Scientist: A phenylalanine on the target's surface meets several side chains of our nanobody's CDR3. The target is the RCK N-terminal domain of the potassium uptake protein TrkA from Azorhizobium caulinodans.

Its sequence is: AKRIIIGGGGNIGLYVAQELEKRNAAARIKVVESNRERAQAIAEGLSRSVVLHGDSLAREILDEAGVADSDTMIALTNDDRVNILSCLLAKQLGAQRILALVNEQGYAGFAHGLGIDAYV

The starting nanobody is: EVQVVESGGGLVQPGGSLRLSCAASGFPLSAFINILGWYRQAPGNQHERVAIIIPGGNTYYPDSVKGRFTISRDNAKNTGYLQMNSLKSEDTAVYYCAAFRLDPPPAQYWGQGTQVTVSS

This is the structural model for those sequences.
Amino acid sequence: AKRIIIGGGGNIGLYVAQELEKRNAAARIKVVESNRERAQAIAEGLSRSVVLHGDSLAREILDEAGVADSDTMIALTNDDRVNILSCLLAKQLGAQRILALVNEQGYAGFAHGLGIDAYV
Amino acid sequence: EVQVVESGGGLVQPGGSLRLSCAASGFPLSAFINILGWYRQAPGNQHERVAIIIPGGNTYYPDSVKGRFTISRDNAKNTGYLQMNSLKSEDTAVYYCAAFRLDPPPAQYWGQGTQVTVSS
């Protein structure tokens, strides 16, 4: 079974988590969301995924999410810097693959050199 | 003008050590550069990421150099370093320093490279 960690529970993070739940019944999904109210709200929109309230840049939160045993960390917050840094931290902690959403071209331009699969 | 310049390369015997330096000029490394990296390129190969250091001091190394290479930075001297121990002939390459600014506007700065040759 694939273990997937999603950083950020905004609109994109929730959508991706919902689509993964639909398309892969065996996927184990955890969403890290820093806003408490949003974490509660998106938990209501997910059937099987675990939502953790916490900062995706906090090592202890990524440890709690099980990043060390994860197949993929997907960073989908609205902050390109957070997405890049949380992916690099996740990789250091043991994630096999790291993917990030980047909105500004300057960040996409160097994400590849940092080992991040980046999507604009 | 903002630039980074590598130094410290040279010829060394297998099992030996070298310390490469990456001197930043044109602005303070501490104020504007969030990620520092070392890369290498051997003849006939694509360049390889060999060390990354990010905010908070976390570092990354591929298995090929883990345990032998150590990246660090000294913000007071505006300089990054790569300590290379237990050098092997496979480490022969041109080594490049790369500095990445995550704060807007995002930017990357690459040095011209310094040759490291490990030969018996």

How do they fit together?

Colleague: That residue is F110, numbering each chain sequentially, with no antibody scheme. Binder F100, L102, P106 and Q108 surround it, while CDR2 lies along the target helix bearing L85 and L88. Every structure and effect on binding here comes from computation, not experiment.

Scientist: True or false: P106M would boost affinity.

Colleague: False; predicted affinity falls sharply. This CDR3 proline rests on target G106, Y107 and F110, and with methionine no reliable pose emerges. A long, flexible chain may be a poor substitute for a compact ring that stiffens the loop.

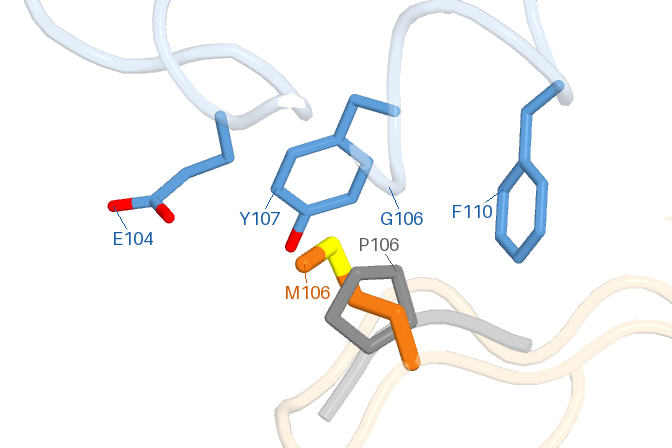
P106M beside target G106, Y107 and F110, with the old side chain gray, the new one orange and target residues blue. Here and below, any dashes link polar atoms that lie close in one sampled model; the text goes by what most predictions agree on, which may be fewer bonds.

Scientist: Is binding lost with P55Y/Y60D/A107D?

Colleague: Yes, modelled binding declines steeply. Originally, binder P55 meets target L85, Y60 lies against K91 and Q92, and A107 grazes F110. This candidate cannot be placed confidently, so no single mutation can be blamed.

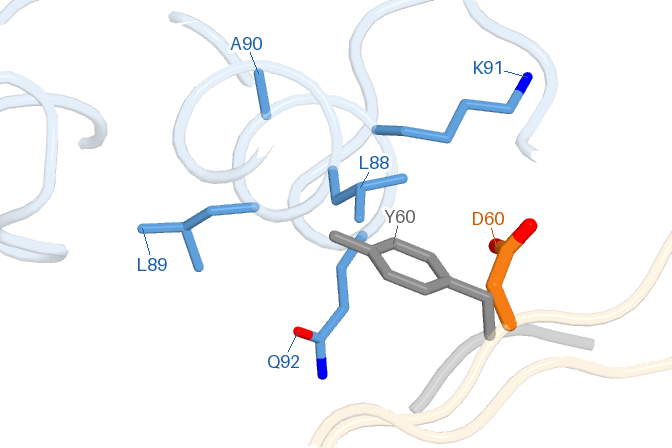
Y60D beside target L88, L89, K91 and Q92.

Scientist: Should G57D/Y60D/A107D bind worse than the starting design?

Colleague: No, it is expected to bind better, and becomes the current lead. Binder position 57 still has no lasting contact, D60 only brushes target K91 and Q92 where tyrosine packed, and position 107 still grazes F110. Added negative charge may suit a site with several basic residues, but the contacts don't explain the gain.

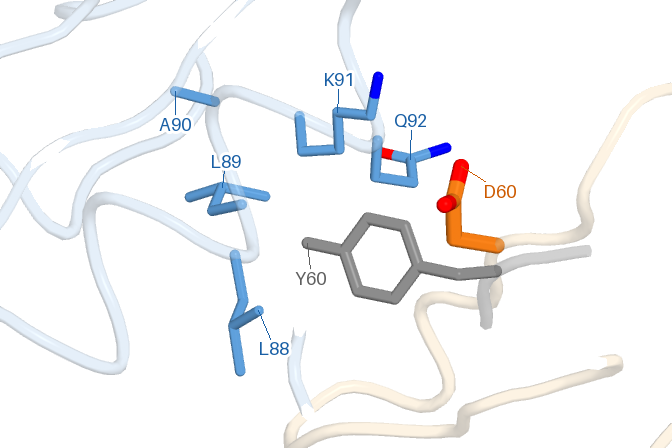
Y60D with the target stretch from L88 to Q92.

Scientist: True or false: adding I35D/D60E/L102K would raise affinity.

Colleague: False; computed affinity drops a long way, with no dependable pose. Besides lengthening D60, this puts charges in two greasy places: binder I35 touches target L88 and L114, and L102 sits among I84, L85, Y107 and F110. Burying those charges is probably costly.

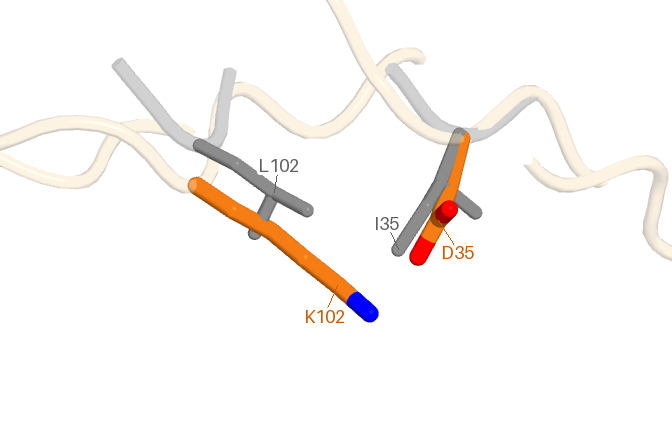
L102K and I35D, with the earlier binder overlaid on the new pose.

Scientist: Is binding lost with P106A?

Colleague: Yes, predicted binding is far weaker. The ring that lay on target G106, Y107 and F110 is gone, and the pose becomes uncertain. Both a smaller and a longer replacement fare badly, suggesting that proline's shape or rigidity matters.

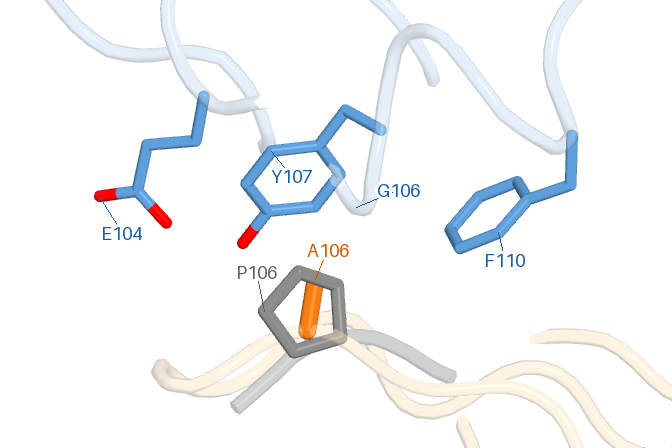
P106A near target E104, G106, Y107 and F110.

Scientist: In deciding what to keep, should we expect I54L/F100K/D103W to trail the current lead?

Colleague: Yes, it is predicted to bind far worse and has no convincing pose. In the current lead, binder I54 touches target L88, F100 covers F110 and L114, and D103 forms a salt bridge with R81. Charging the hydrophobic patch and removing the bridge could both contribute.

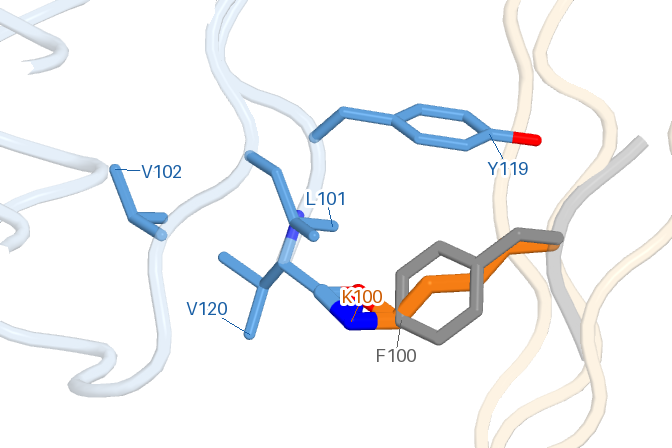
F100K with target L101, V102, Y119 and V120, the earlier binder overlaid on the new pose.

Scientist: True or false: N58Q would strengthen binding.

Colleague: False; modelled affinity goes down. Both amides hydrogen-bond to target R59, but the longer glutamine leans on L89 instead of Q92. Binder I35 and R49 gain contacts while Q108 leaves target F110, so the cause is unclear.

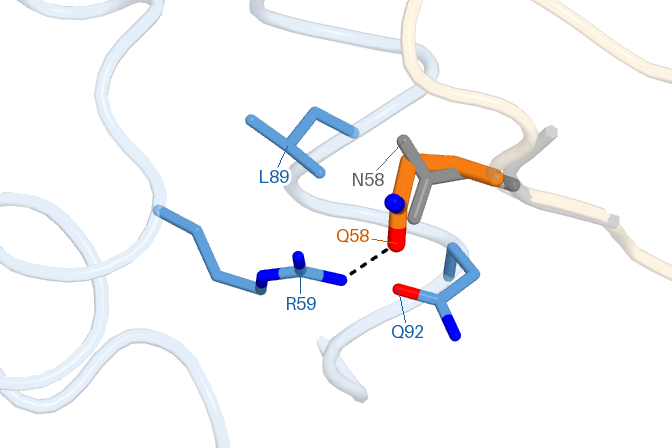
N58Q among target R59, L89 and Q92.

Scientist: Does binding suffer with I52Y/N58T/P106Y?

Colleague: Yes, heavily in the prediction, which finds no trustworthy pose. Beforehand, binder I52 skims target L88, N58 bonds to R59, and P106 sits against Y107 and F110. Losing the proline is a plausible cause, though it isn't isolated here.

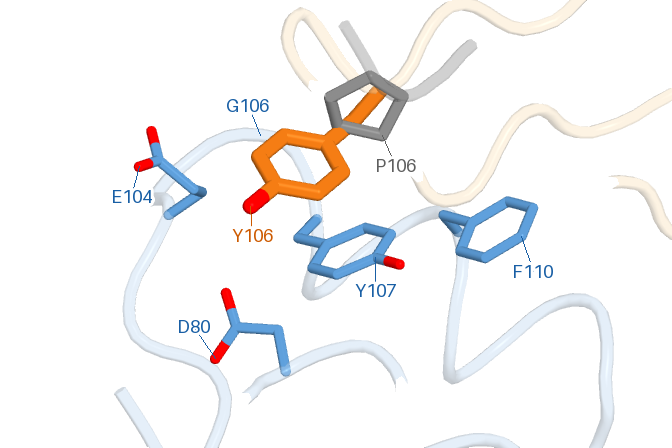
P106Y near target D80, G106, Y107 and F110.

Scientist: Should D60E alone bind worse than the current lead?

Colleague: Yes, it is computed to be worse. Glutamate keeps the charge and a faint touch on target K91, but loses Q92. Elsewhere, binder R49 loses its hydrogen bond to the target's G113 backbone, while Q108 gains one to G109. The extra length may shift the fit.

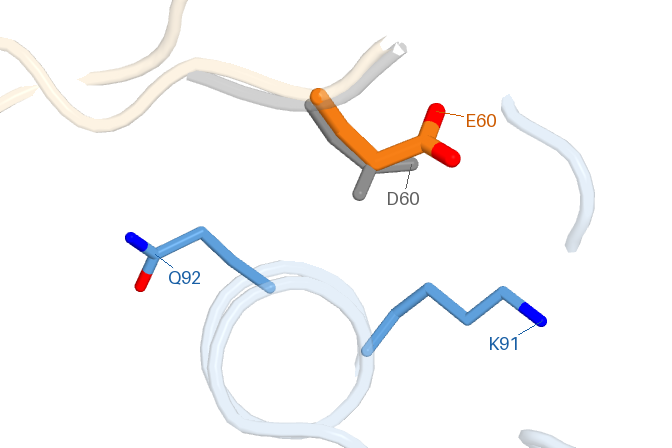
D60E beside target K91 and Q92.

Scientist: True or false: D103G would improve affinity.

Colleague: False; predicted affinity decreases. The salt bridge to target R81 gives way to a backbone hydrogen bond. Binder L102 also stops packing against target Y107, and P106 against G106, so glycine may loosen the loop as well as removing a charge.

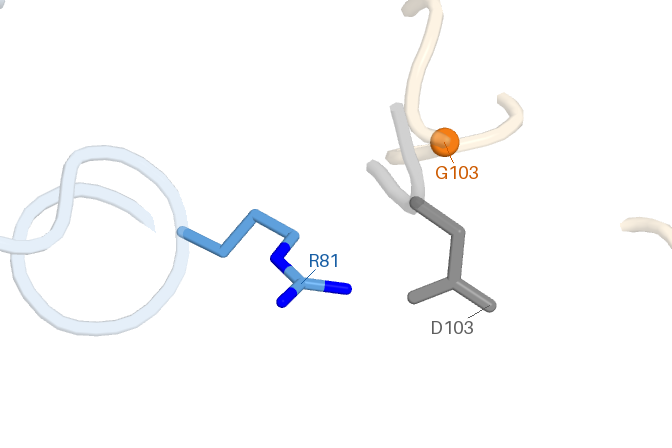
D103G beside target R81.

Scientist: Is binding lost with P55Y?

Colleague: No, a large gain is predicted, and this becomes the current lead. Proline reached only target L85; tyrosine also lies against L57 and hydrogen-bonds to its backbone. Binder F32 joins it on L57, and I35 reaches L85.

This candidate differs from the poorly placed P55Y/Y60D/A107D only by G57D. That aspartate therefore seems to matter in this combination, although no direct contact explains why.

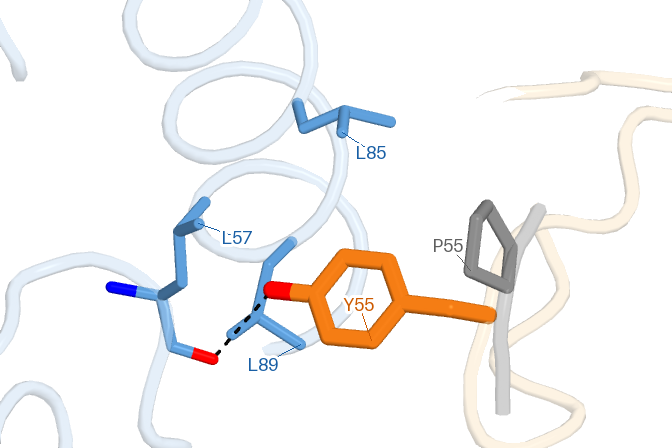
P55Y among target L57, L85 and L89.

Scientist: Would N58W/L102D/P106M fall behind that design?

Colleague: Yes, far behind in expected binding, with no settled pose. It removes the binder amide bonded to target R59, puts an acid where leucine nestled among I84, L85, Y107 and F110, and replaces the proline. Any of these could hurt.

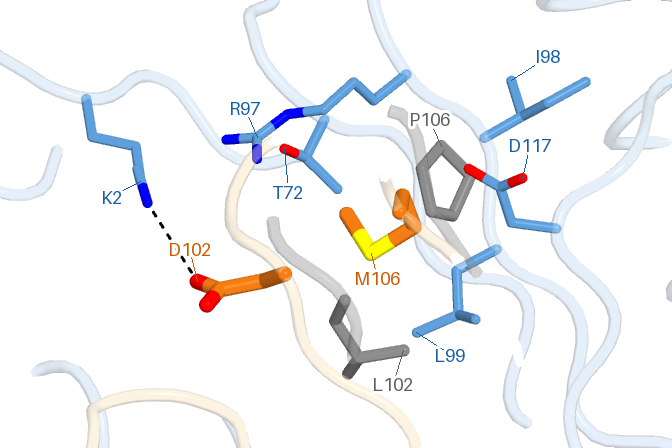
L102D and P106M with target R97, I98, L99 and D117, the earlier binder overlaid on the new pose.

Scientist: True or false: Y55F would boost affinity.

Colleague: False; computed affinity goes down. The ring still contacts target L57 and L85, but the hydrogen bond to L57's backbone disappears. That suggests the hydroxyl supplies part of tyrosine's advantage.

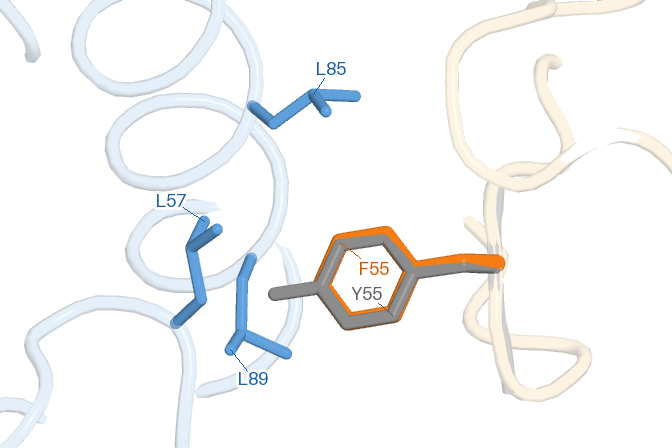
Y55F among target L57, L85 and L89.

Scientist: Is binding lost with L102V/D103G/P106A?

Colleague: Yes, predicted binding declines. Valine keeps target R81, I84 and F110 but loses L85 and Y107, glycine gives up the R81 salt bridge, and alanine keeps Y107 and F110 but loses G106. A pose survives, unlike with P106A earlier, so the cost of replacing proline apparently depends on the surrounding sequence.

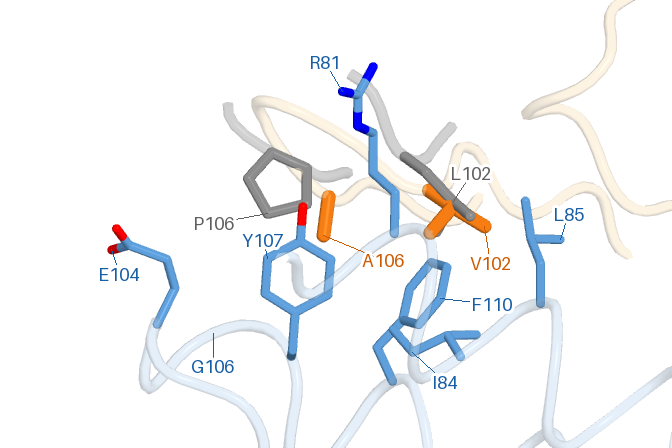
L102V and P106A with target R81, I84, L85, Y107 and F110.

Scientist: Should I33G bind worse than the current lead?

Colleague: No, it is predicted to bind better, and is kept. Either residue at this CDR1 position only grazes target L85. Binder I54 gains contact with L85, while I35 loses L88. Glycine may let the loops settle differently, but the contacts offer no firm explanation.

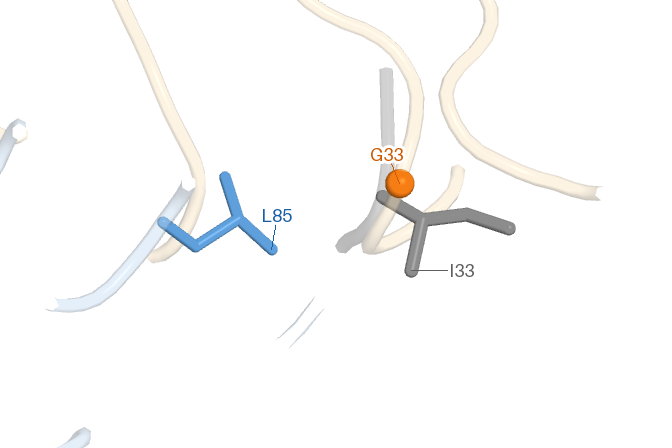
I33G beside target L85.

Scientist: Which design comes out best overall?

Colleague: The one carrying I33G/P55Y/G57D/Y60D/A107D, with a confidently modelled interface and far better predicted binding than the start.

Its sequence is: EVQVVESGGGLVQPGGSLRLSCAASGFPLSAFGNILGWYRQAPGNQHERVAIIIYGDNTDYPDSVKGRFTISRDNAKNTGYLQMNSLKSEDTAVYYCAAFRLDPPPDQYWGQGTQVTVSS

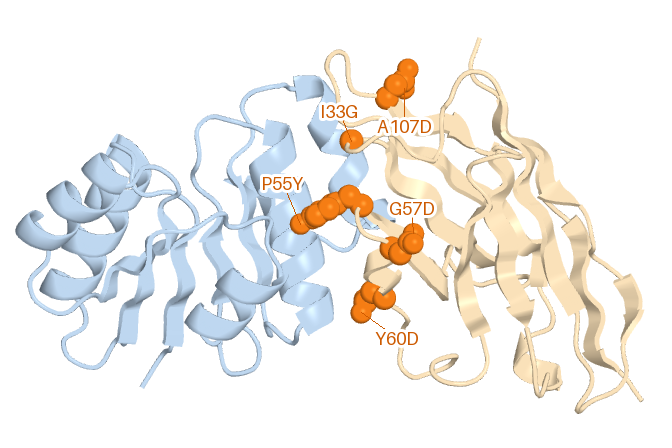
The whole final complex, with the target pale blue, the binder pale orange and side chains that differ from the start as orange spheres.

Scientist: So what does this target want from a binder?

Colleague: The predictions favor a hydrophobic center, with binder F100, L102 and P106 around target F110, and F32, I35 and I54 against the neighboring leucines. At binder position 55 they favor tyrosine, offering both a ring and a hydrogen bond to target L57.

Around that center, they favor polar groups of suitable length: binder D103 for target R81, N58 for R59, and aspartate over glutamate at 60, with framework Y39 bonding to target G113's backbone. D57 and G33 are also preferred despite little direct contact. They disfavor replacing P106, removing Y55's hydroxyl or D103's charge, and combinations that put charges at binder positions 35, 100 or 102.